# Mutating an antibody against a GntR C-terminal domain-containing protein

Target, a GntR C-terminal domain-containing protein from Nocardioidaceae: MTPTRLIDDLNVLHASFVEGVNRAAGDGDLARAVELARQYDLEATRMVAEREGKAHLLPLRTRTAA

Starting antibody Fv: VH: EVQLVESGGGLVKPGGSLRLSCAASGFFFQLTYMHWVRQTPEKRLEWVATIYAVGSTTYFPDSVKGRFTISRDNAKNSLYLQMNSLRAEDTAVYYCARDSYSYSSSGGYGMDVWGQGTTVTVSS VL: DIVMTQTPLSLSVTPGQPASISCKSSQRLLHSNGNNYLNWYLQKPGQSPQLLIYYASNRASGVPDRFSGSGSGTDFTLKISRVEAEDVGVYYCMQAFEYPVTFGGGTKVEIK

The predicted pose of the binder on its target:
């Protein structure tokens, strides 16, 4: 099993975020766009923390612990 | 209007394999974590797998680790569970579920939307 | 693994009367962020589970206010102030404090 590179995962995440924001803007749903920014930030932070061996510092222990 | 629809269940012999699918609609799937949960004939609920938004991070309980894999195709709004080396104790209704926290900051932890389920029977 | 123990296993309730279901966890579910990572689900006959309560006491969207959750740490309670016919089914507690995510064994609520 070959692990994916962090930068490749972050690029996929960014593309998903951009698509989500464009859809929310098209629907006039500013609240959804704000939630998407939160989702993006949480996942990006988690990815970086795990790759740097710092997952124990994440505020959402149960989402990453198992 | 939010929907999750599972498919791919059926009858399979011990040692066999089966691939389940879950079609998602009515929400932005790509940034949402997803789960599989099964319900045994005794009506116990058991968490089976979690996949994070990008799909490179997955978690399993020991009972299925090494036999099951979870994947997603964000372009098709689809979630998958590949089940190998099936055993009688894997007989259950399999649900896909949307993770509530990754979907909304005010949604708490858990599984806020569940599909209707697909039945897997492992029997000789 | 965190063991979730529900009592009673079943409950017959006269319509309009209250019902109370207990869920006890083998470890504390109170996170340093102040939240108890305990959810309640209802599975009505022939349906999939639906979220009722998250963070021990918050009602999910669309859930009637006759449902309330309480408790902290290891002891949690779901109350239905006035049971209606549509409330029959199996109630499950669930912890999301740590992997593996685990559920209680369920409490069946019936109308008598």
């Amino acid at each position: 099993m070959t692990p994916t590179r962090l930068i490749d995962d972050l690029n996929v995440l960014h593309a998903s975020f951009v698509e989500g924001v464009n859809r929310a803007a098209g629907d006039g749903d500013l609240a959804r766009a704000v939630e998407l920014a939160r989702q993006y930030d949480l996942e990006a932070t988690r990815m970086v923390a795990e790759r740097e061996g710092k997952a124990h510092l994440l505020p959402l222990r149960t989402r990453t612990a198992a | 209007e939010v929907q999750l629809v599972e498919s791919g269940g059926g009858l399979v012999k011990p040692g066999g394999s089966l691939r389940l699918s879950c079609a998602a609609s009515g929400f932005f799937f790509q940034l949402t974590y997803m789960h599989w949960v099964r319900q045994t004939p005794e009506k116990r609920l058991e968490w089976v797998a979690t996949i994070y938004a990008v799909g490179s991070t997955t978690y399993f309980p020991d009972s299925v680790k090494g036999r099951f894999t979870i994947s997603r195709d964000n372009a098709k709004n689809s979630l998958y569970l590949q089940m190998n080396s099936l055993r009688a104790e894997d007989t259950a209704v399999y649900y896909c579920a949307r993770d509530s926290y990754s979907y909304s900051s005010s949604g708490g932890y858990g599984m806020d939307v569940w599909g209707q389920g697909t039945t897997v029977t492992v029997s000789s | 693994d965190i063991v979730m123990t529900q009592t009673p296993l079943s409950l017959s309730v006269t319509p309009g009367q209250p019902a109370s279901i207990s869920c006890k966890s083998s470890q504390r579910l109170l996170h340093s962020n102040g939240n108890n990572y305990l959810n309640w689900y209802l599975q009505k006959p022939g349906q999939s589970p639906q979220l009722l309560i998250y963070y021990a006491s918050n009602r999910a969207s669309g859930v009637p206010d006759r449902f309330s959750g309480s408790g902290s740490g290891t002891d949690f309670t779901l109350k239905i102030s006035r049971v209606e016919a549509e409330d029959v089914g199996v109630y499950y507690c669930m912890q999301a404090f740590e992997y593996p995510v685990t559920f209680g064994g369920g409490t069946k609520v019936e109308i008598k």

The target site combines a helical surface, where hydrophobic L13 and M47 lie among charged D9, E43, R46 and E50, with a loop running from L58 to R63. Antibody residues are marked heavy or light and numbered sequentially along each chain; unmarked residues are the target's. All structures and changes in binding here come from computation, not measurement.

## Light F97L + V101I

In CDR-L3, light F97 rests against R61, while light V101 has no steady contact. What do leucine and isoleucine, respectively, do here?

Predicted affinity increases, making this the best design so far. Light L97 still meets R61, and light I101 reaches L60. The added hydrophobic contact may explain the gain, though neither mutation is tested alone.

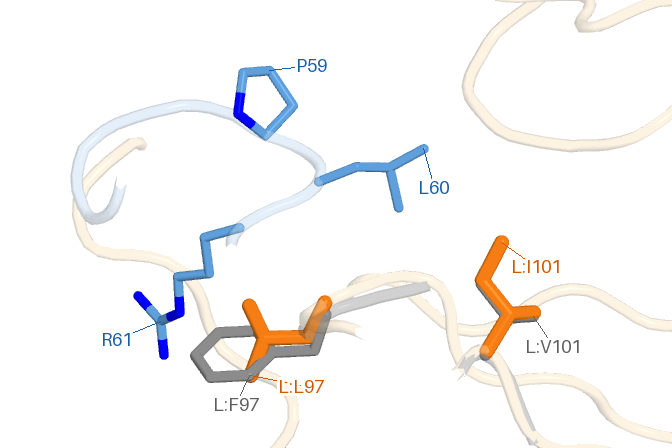
Light F97L + V101I near P59, L60 and R61, with old side chains gray, new ones orange and target residues blue. Dashes in these pictures mark polar contacts in a single prediction; the text goes by what most predictions agree on, which may be fewer bonds.

## Heavy Y33P + D99F, light N33D + L97F

Heavy Y33 touches L42 and hydrogen-bonds to E43, light L97 touches R61, and heavy D99 and light N33 lack steady contacts. How does changing all four fare?

The mutant is predicted to bind far better and becomes the best design so far. Heavy F99 packs against L42, and the restored light F97 forms backbone hydrogen bonds with L60 and R61. Heavy P33 and light D33 only graze the target, while heavy Y52 gains a hydrogen bond to R46. Covering L42 with phenylalanine plausibly helps, but the credit cannot be divided.

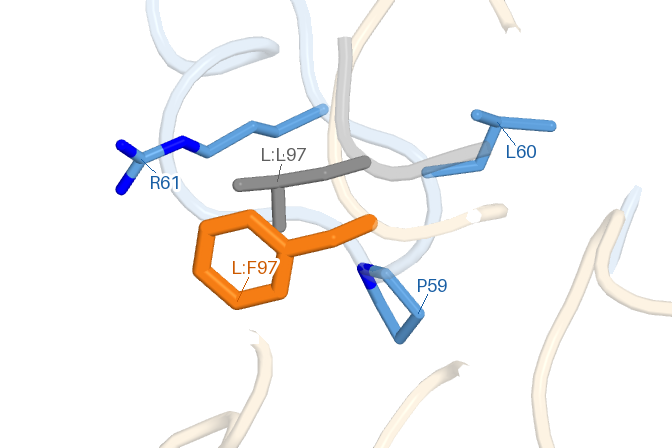
Light L97F beside P59, L60 and R61.

## Heavy Y52R + light Y99W

Heavy Y52, in CDR-H2, contacts E43 and R46; light Y99 lies against L60 and pairs with R61's backbone. What happens with arginine and tryptophan?

Predicted affinity is essentially unchanged, so neither is kept. Heavy R52 forms a salt bridge with E43 but sits near positive R46. Light W99 adds a hydrogen bond to L60's backbone, while heavy Y59 loses its bond to R46. Gains and losses may cancel.

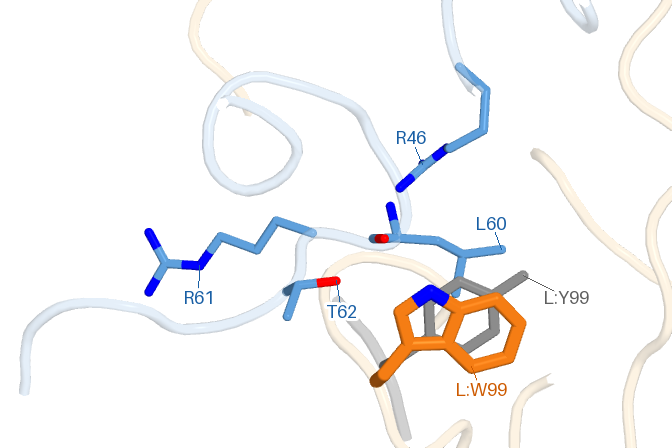
Light Y99W with R46, L60, R61 and T62.

## Heavy Y59L + light H31I

Heavy Y59 hydrogen-bonds to R46 and E50, and light H31, in CDR-L1, leans on L58 and P59. What if both become aliphatic?

This is expected to hurt greatly, and no reliable binding arrangement emerges. Leucine cannot make tyrosine's side-chain hydrogen bonds, one possible cause.

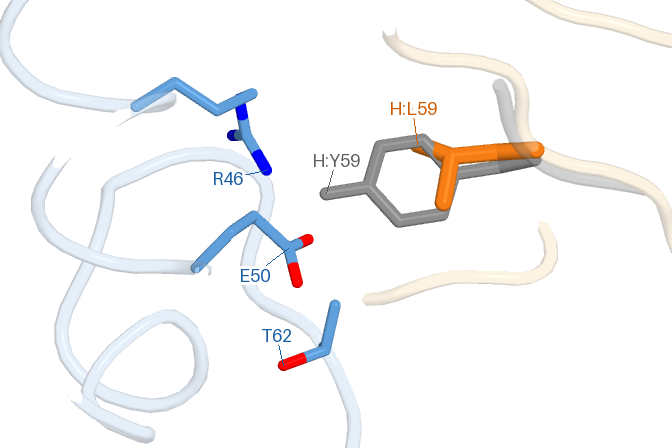
Heavy Y59L overlaid on the earlier pose, near R46, E50 and T62.

## Heavy Y52L + Y101R + G108D, light E98S

Heavy Y52 meets E43 and R46; heavy Y101 lies along E35, R38 and Q39; heavy G108 has no steady partner. Light E98 forms salt bridges with R61 and R63. What follows from replacing them?

Predicted affinity decreases sharply, leaving the antibody's placement uncertain. Serine cannot keep those salt bridges, and heavy R101 might repel R38.

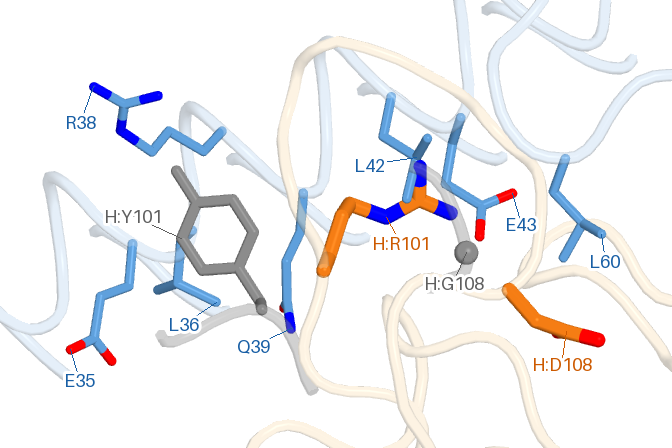
Heavy Y101R + G108D on the earlier pose, around E35, R38, Q39 and L42.

## Heavy F28M + light Y99F

Heavy F28, in CDR-H1, covers S16, E19, G20, R23 and L36; light Y99 contacts L60 and R61. How do methionine and phenylalanine compare?

The pair is predicted to destabilize the complex severely, with no trustworthy structure to inspect. A flat ring may suit the helix around G20 better than a flexible chain, although the lost tyrosine hydroxyl could also matter.

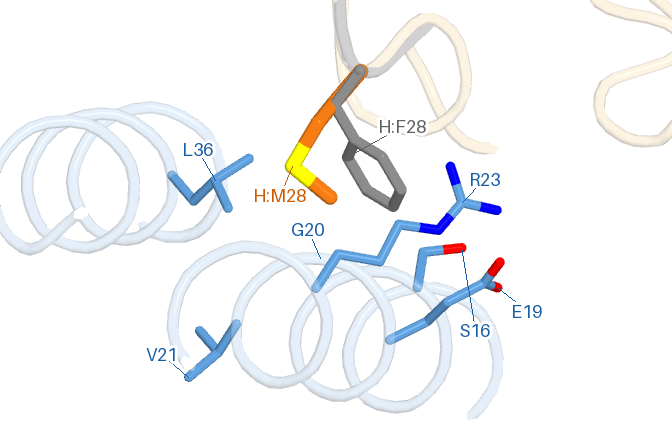
Heavy F28M on the earlier pose, facing S16, E19, G20 and R23.

## Heavy A53N + F99D

Heavy A53 packs against E43 and bonds to it through the backbone; heavy F99, in CDR-H3, touches L42. What do polar replacements bring?

They are expected to reduce affinity greatly. Heavy N53 keeps only the backbone bond, and heavy D99 has no lasting contact. This fits a preference for hydrophobic packing at heavy 99, without isolating it.

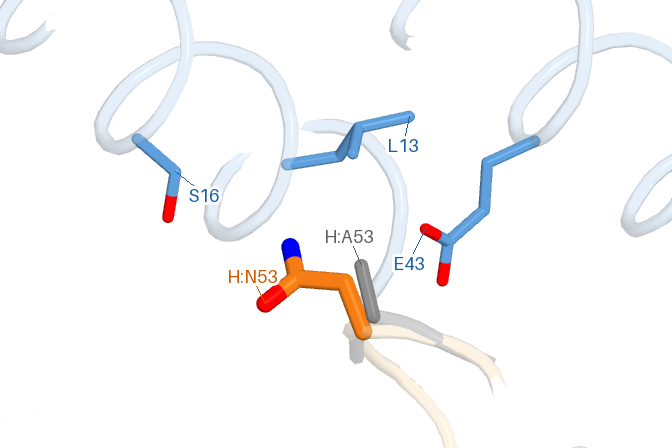
Heavy A53N with L13, S16 and E43.

## Heavy Y52K + V54H, light Y37R + E98K

Heavy Y52 contacts E43 and R46, and heavy V54 touches D9, L13 and M47. Light Y37 meets P59, while light E98 pairs with R61 and R63. How do more basic side chains fare?

The mutant is predicted to bind far worse, and its position is unresolved. Light K98 would face two arginines, so repulsion probably contributes.

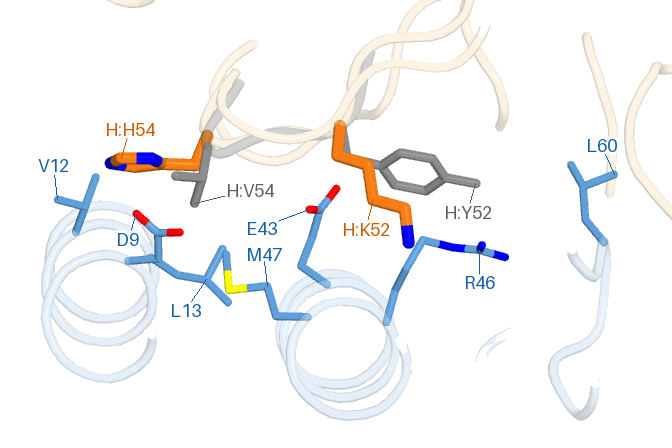
Heavy V54H + Y52K on the earlier pose, near D9, L13, E43 and R46.

## Heavy Y52Q + T57K + S102H, light F97M

Heavy Y52 and heavy T57 both touch R46, heavy S102 lacks a steady contact, and light F97 holds L60 and R61. What does this combination do?

Predicted affinity decreases steeply. Heavy Q52 only brushes E43 and R46, heavy K57 meets E50, heavy H102 grazes E35, and light M97 preserves the loop contacts. Losing the tyrosine's packing and hydrogen bond is a plausible cause.

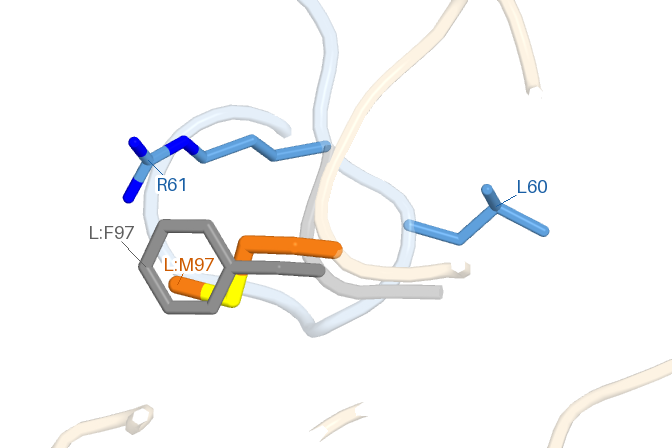
Light F97M beside L60 and R61.

## Heavy S56Y + light E98W

Heavy S56 hydrogen-bonds to D9, and light E98 bridges R61 and R63. What if both become aromatic?

The change is expected to hurt badly, and no dependable pose results. Tryptophan gives up the charge pairing, while tyrosine may be too long to replace serine beside D9.

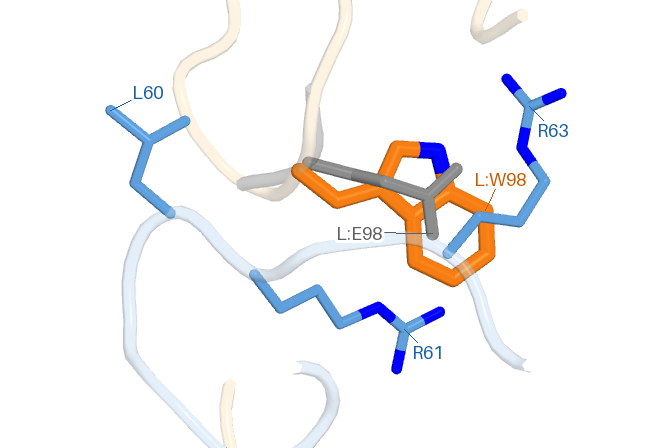
Light E98W on the earlier pose, with L60, R61 and R63.

## Heavy Y52E + A53F + G107L, light Y99E

Heavy Y52 and heavy A53 sit against E43, light Y99 against L60, and heavy G107 makes no steady contact. What do added acids and bulk do?

They are predicted to destabilize the complex greatly, leaving its geometry in doubt. Heavy E52 could repel E43, heavy F53 could crowd it, and light E99 seems poorly matched to hydrophobic L60.

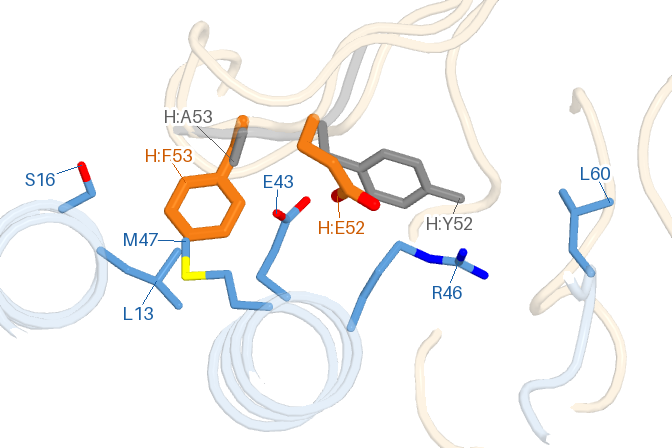
Heavy Y52E + A53F on the earlier pose, near L13, E43, R46 and M47.

## Heavy T32N + S102M + S104D, light A96L

Heavy T32, heavy S104 and light A96 merely skim Q39, R38 and L60, respectively; heavy S102 has no steady partner. Does mutating these peripheral positions matter?

This mutant is predicted to bind much worse. Heavy D104 lands beside negative E35, and the other new side chains make little contact. Elsewhere, hydrogen bonds to E43 and R46 disappear, suggesting both local repulsion and a disturbance reaching CDR-H2.

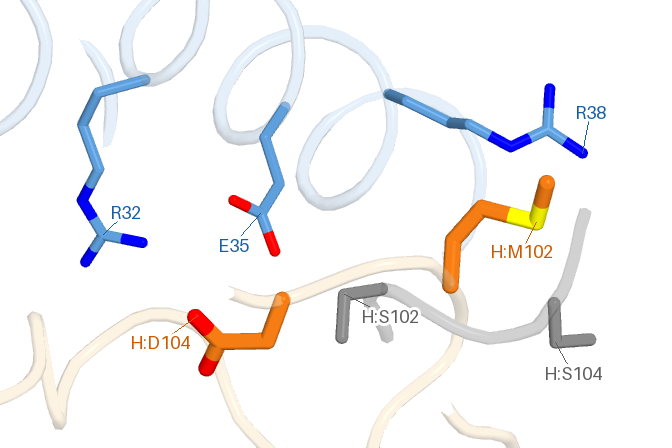
Heavy S104D + S102M near R32, E35 and R38.

## Heavy Y59M + Y101I + S102G + G107L

Heavy Y59 bonds to R46 and E50, and heavy Y101 to E35's backbone; the other two lack steady contacts. How does the antibody respond?

A large decrease in affinity is predicted. The antibody sits differently, with heavy M59 on L6, L10 and V48, and heavy I101 on N11 and H14. The tyrosines may help anchor the original orientation.

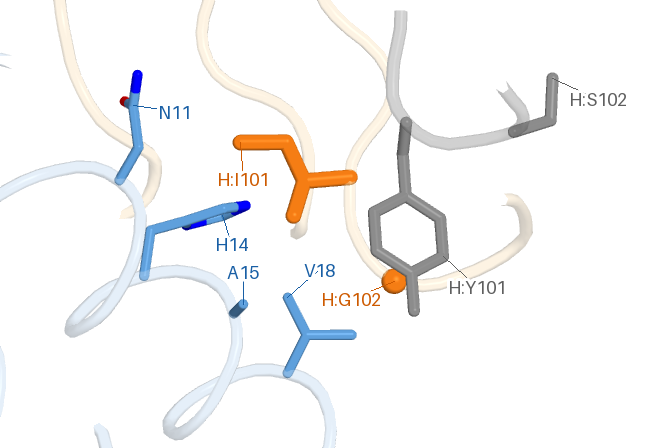
Heavy Y101I + S102G with N11, H14, A15 and V18.

## Heavy L31W + Y52E + T57W + Y59D

Heavy L31 nestles among L13, F17, L36 and Q39, and the other three all touch R46. What comes of two tryptophans and two acids?

Together they are expected to reduce affinity sharply. The pose shifts, with heavy W31 taking over heavy F28's patch. Heavy E52 pairs with R46 but approaches negative E43, heavy W57 bonds to E50, and heavy D59 disengages. The new contacts apparently cannot repay those displaced.

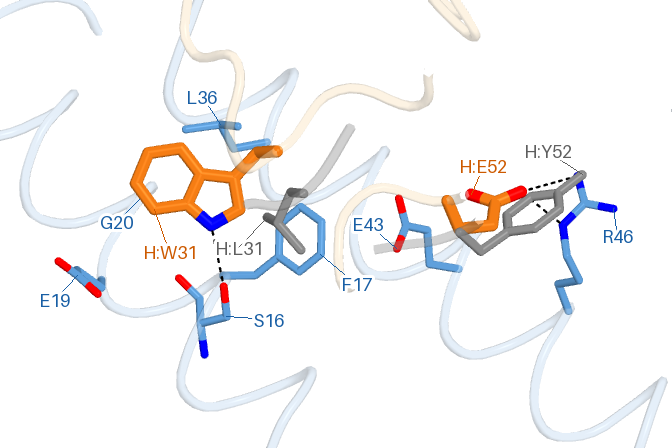
Heavy L31W + Y52E around S16, F17, E43 and R46.

## Heavy A53S + V54T

Heavy A53 contacts E43, and heavy V54 touches D9, L13 and M47. What does a hydroxyl at each position do?

The pair is expected to enhance affinity and is kept. Heavy S53 adds a side-chain hydrogen bond to E43, and heavy T54 bonds to D9 while packing against V12, L13 and M47. Small hydroxyl groups probably satisfy these acids without crowding them.

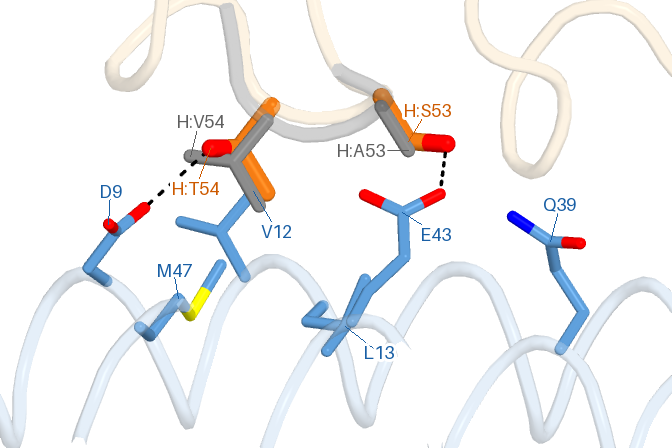
Heavy V54T + A53S with D9, V12, L13, E43 and M47.

## What the target wants

The best design overall: VH: EVQLVESGGGLVKPGGSLRLSCAASGFFFQLTPMHWVRQTPEKRLEWVATIYSTGSTTYFPDSVKGRFTISRDNAKNSLYLQMNSLRAEDTAVYYCARFSYSYSSSGGYGMDVWGQGTTVTVSS VL: DIVMTQTPLSLSVTPGQPASISCKSSQRLLHSDGNNYLNWYLQKPGQSPQLLIYYASNRASGVPDRFSGSGSGTDFTLKISRVEAEDVGVYYCMQAFEYPITFGGGTKVEIK

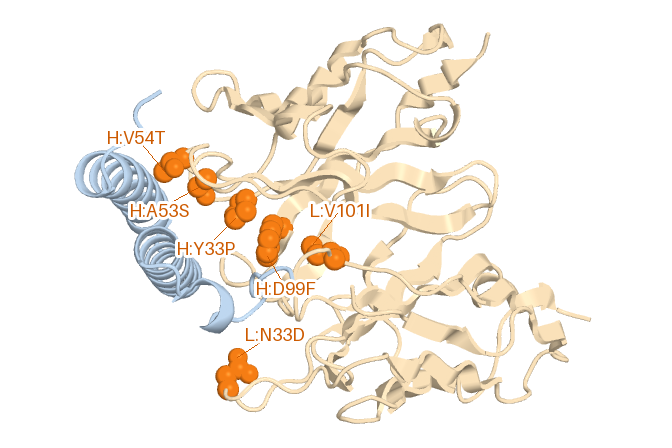
The whole complex, with the target pale blue, the antibody pale orange and side chains differing from the start as orange spheres.

This design carries heavy Y33P + A53S + V54T + D99F and light N33D + V101I, and is predicted to bind far better than the start. Because mutations come in groups, preferences at single positions remain inferences.

On the helices, the predictions favor aromatic heavy F28 over G20, aliphatic heavy L31 near L13 and F17, and small hydroxyl side chains at heavy 53, 54 and 56 facing E43 and D9. Tyrosines at heavy 52, 59 and 101 combine packing with hydrogen bonds, though heavy Y52R is tolerated alongside light Y99W.

On the loop, they favor surrounding L60 with hydrophobic and aromatic side chains: light Y99, light I101, heavy Y109 and, in this design, heavy F99. Light F97 supplies backbone pairing, and acidic light E98 complements R61 and R63.

The predictions disfavor combinations that remove the rings at heavy 28, 59, 99 or 101, lose light E98's charge, put bulk at heavy 31, 53, 54 or 56, or place acids beside E35 or E43.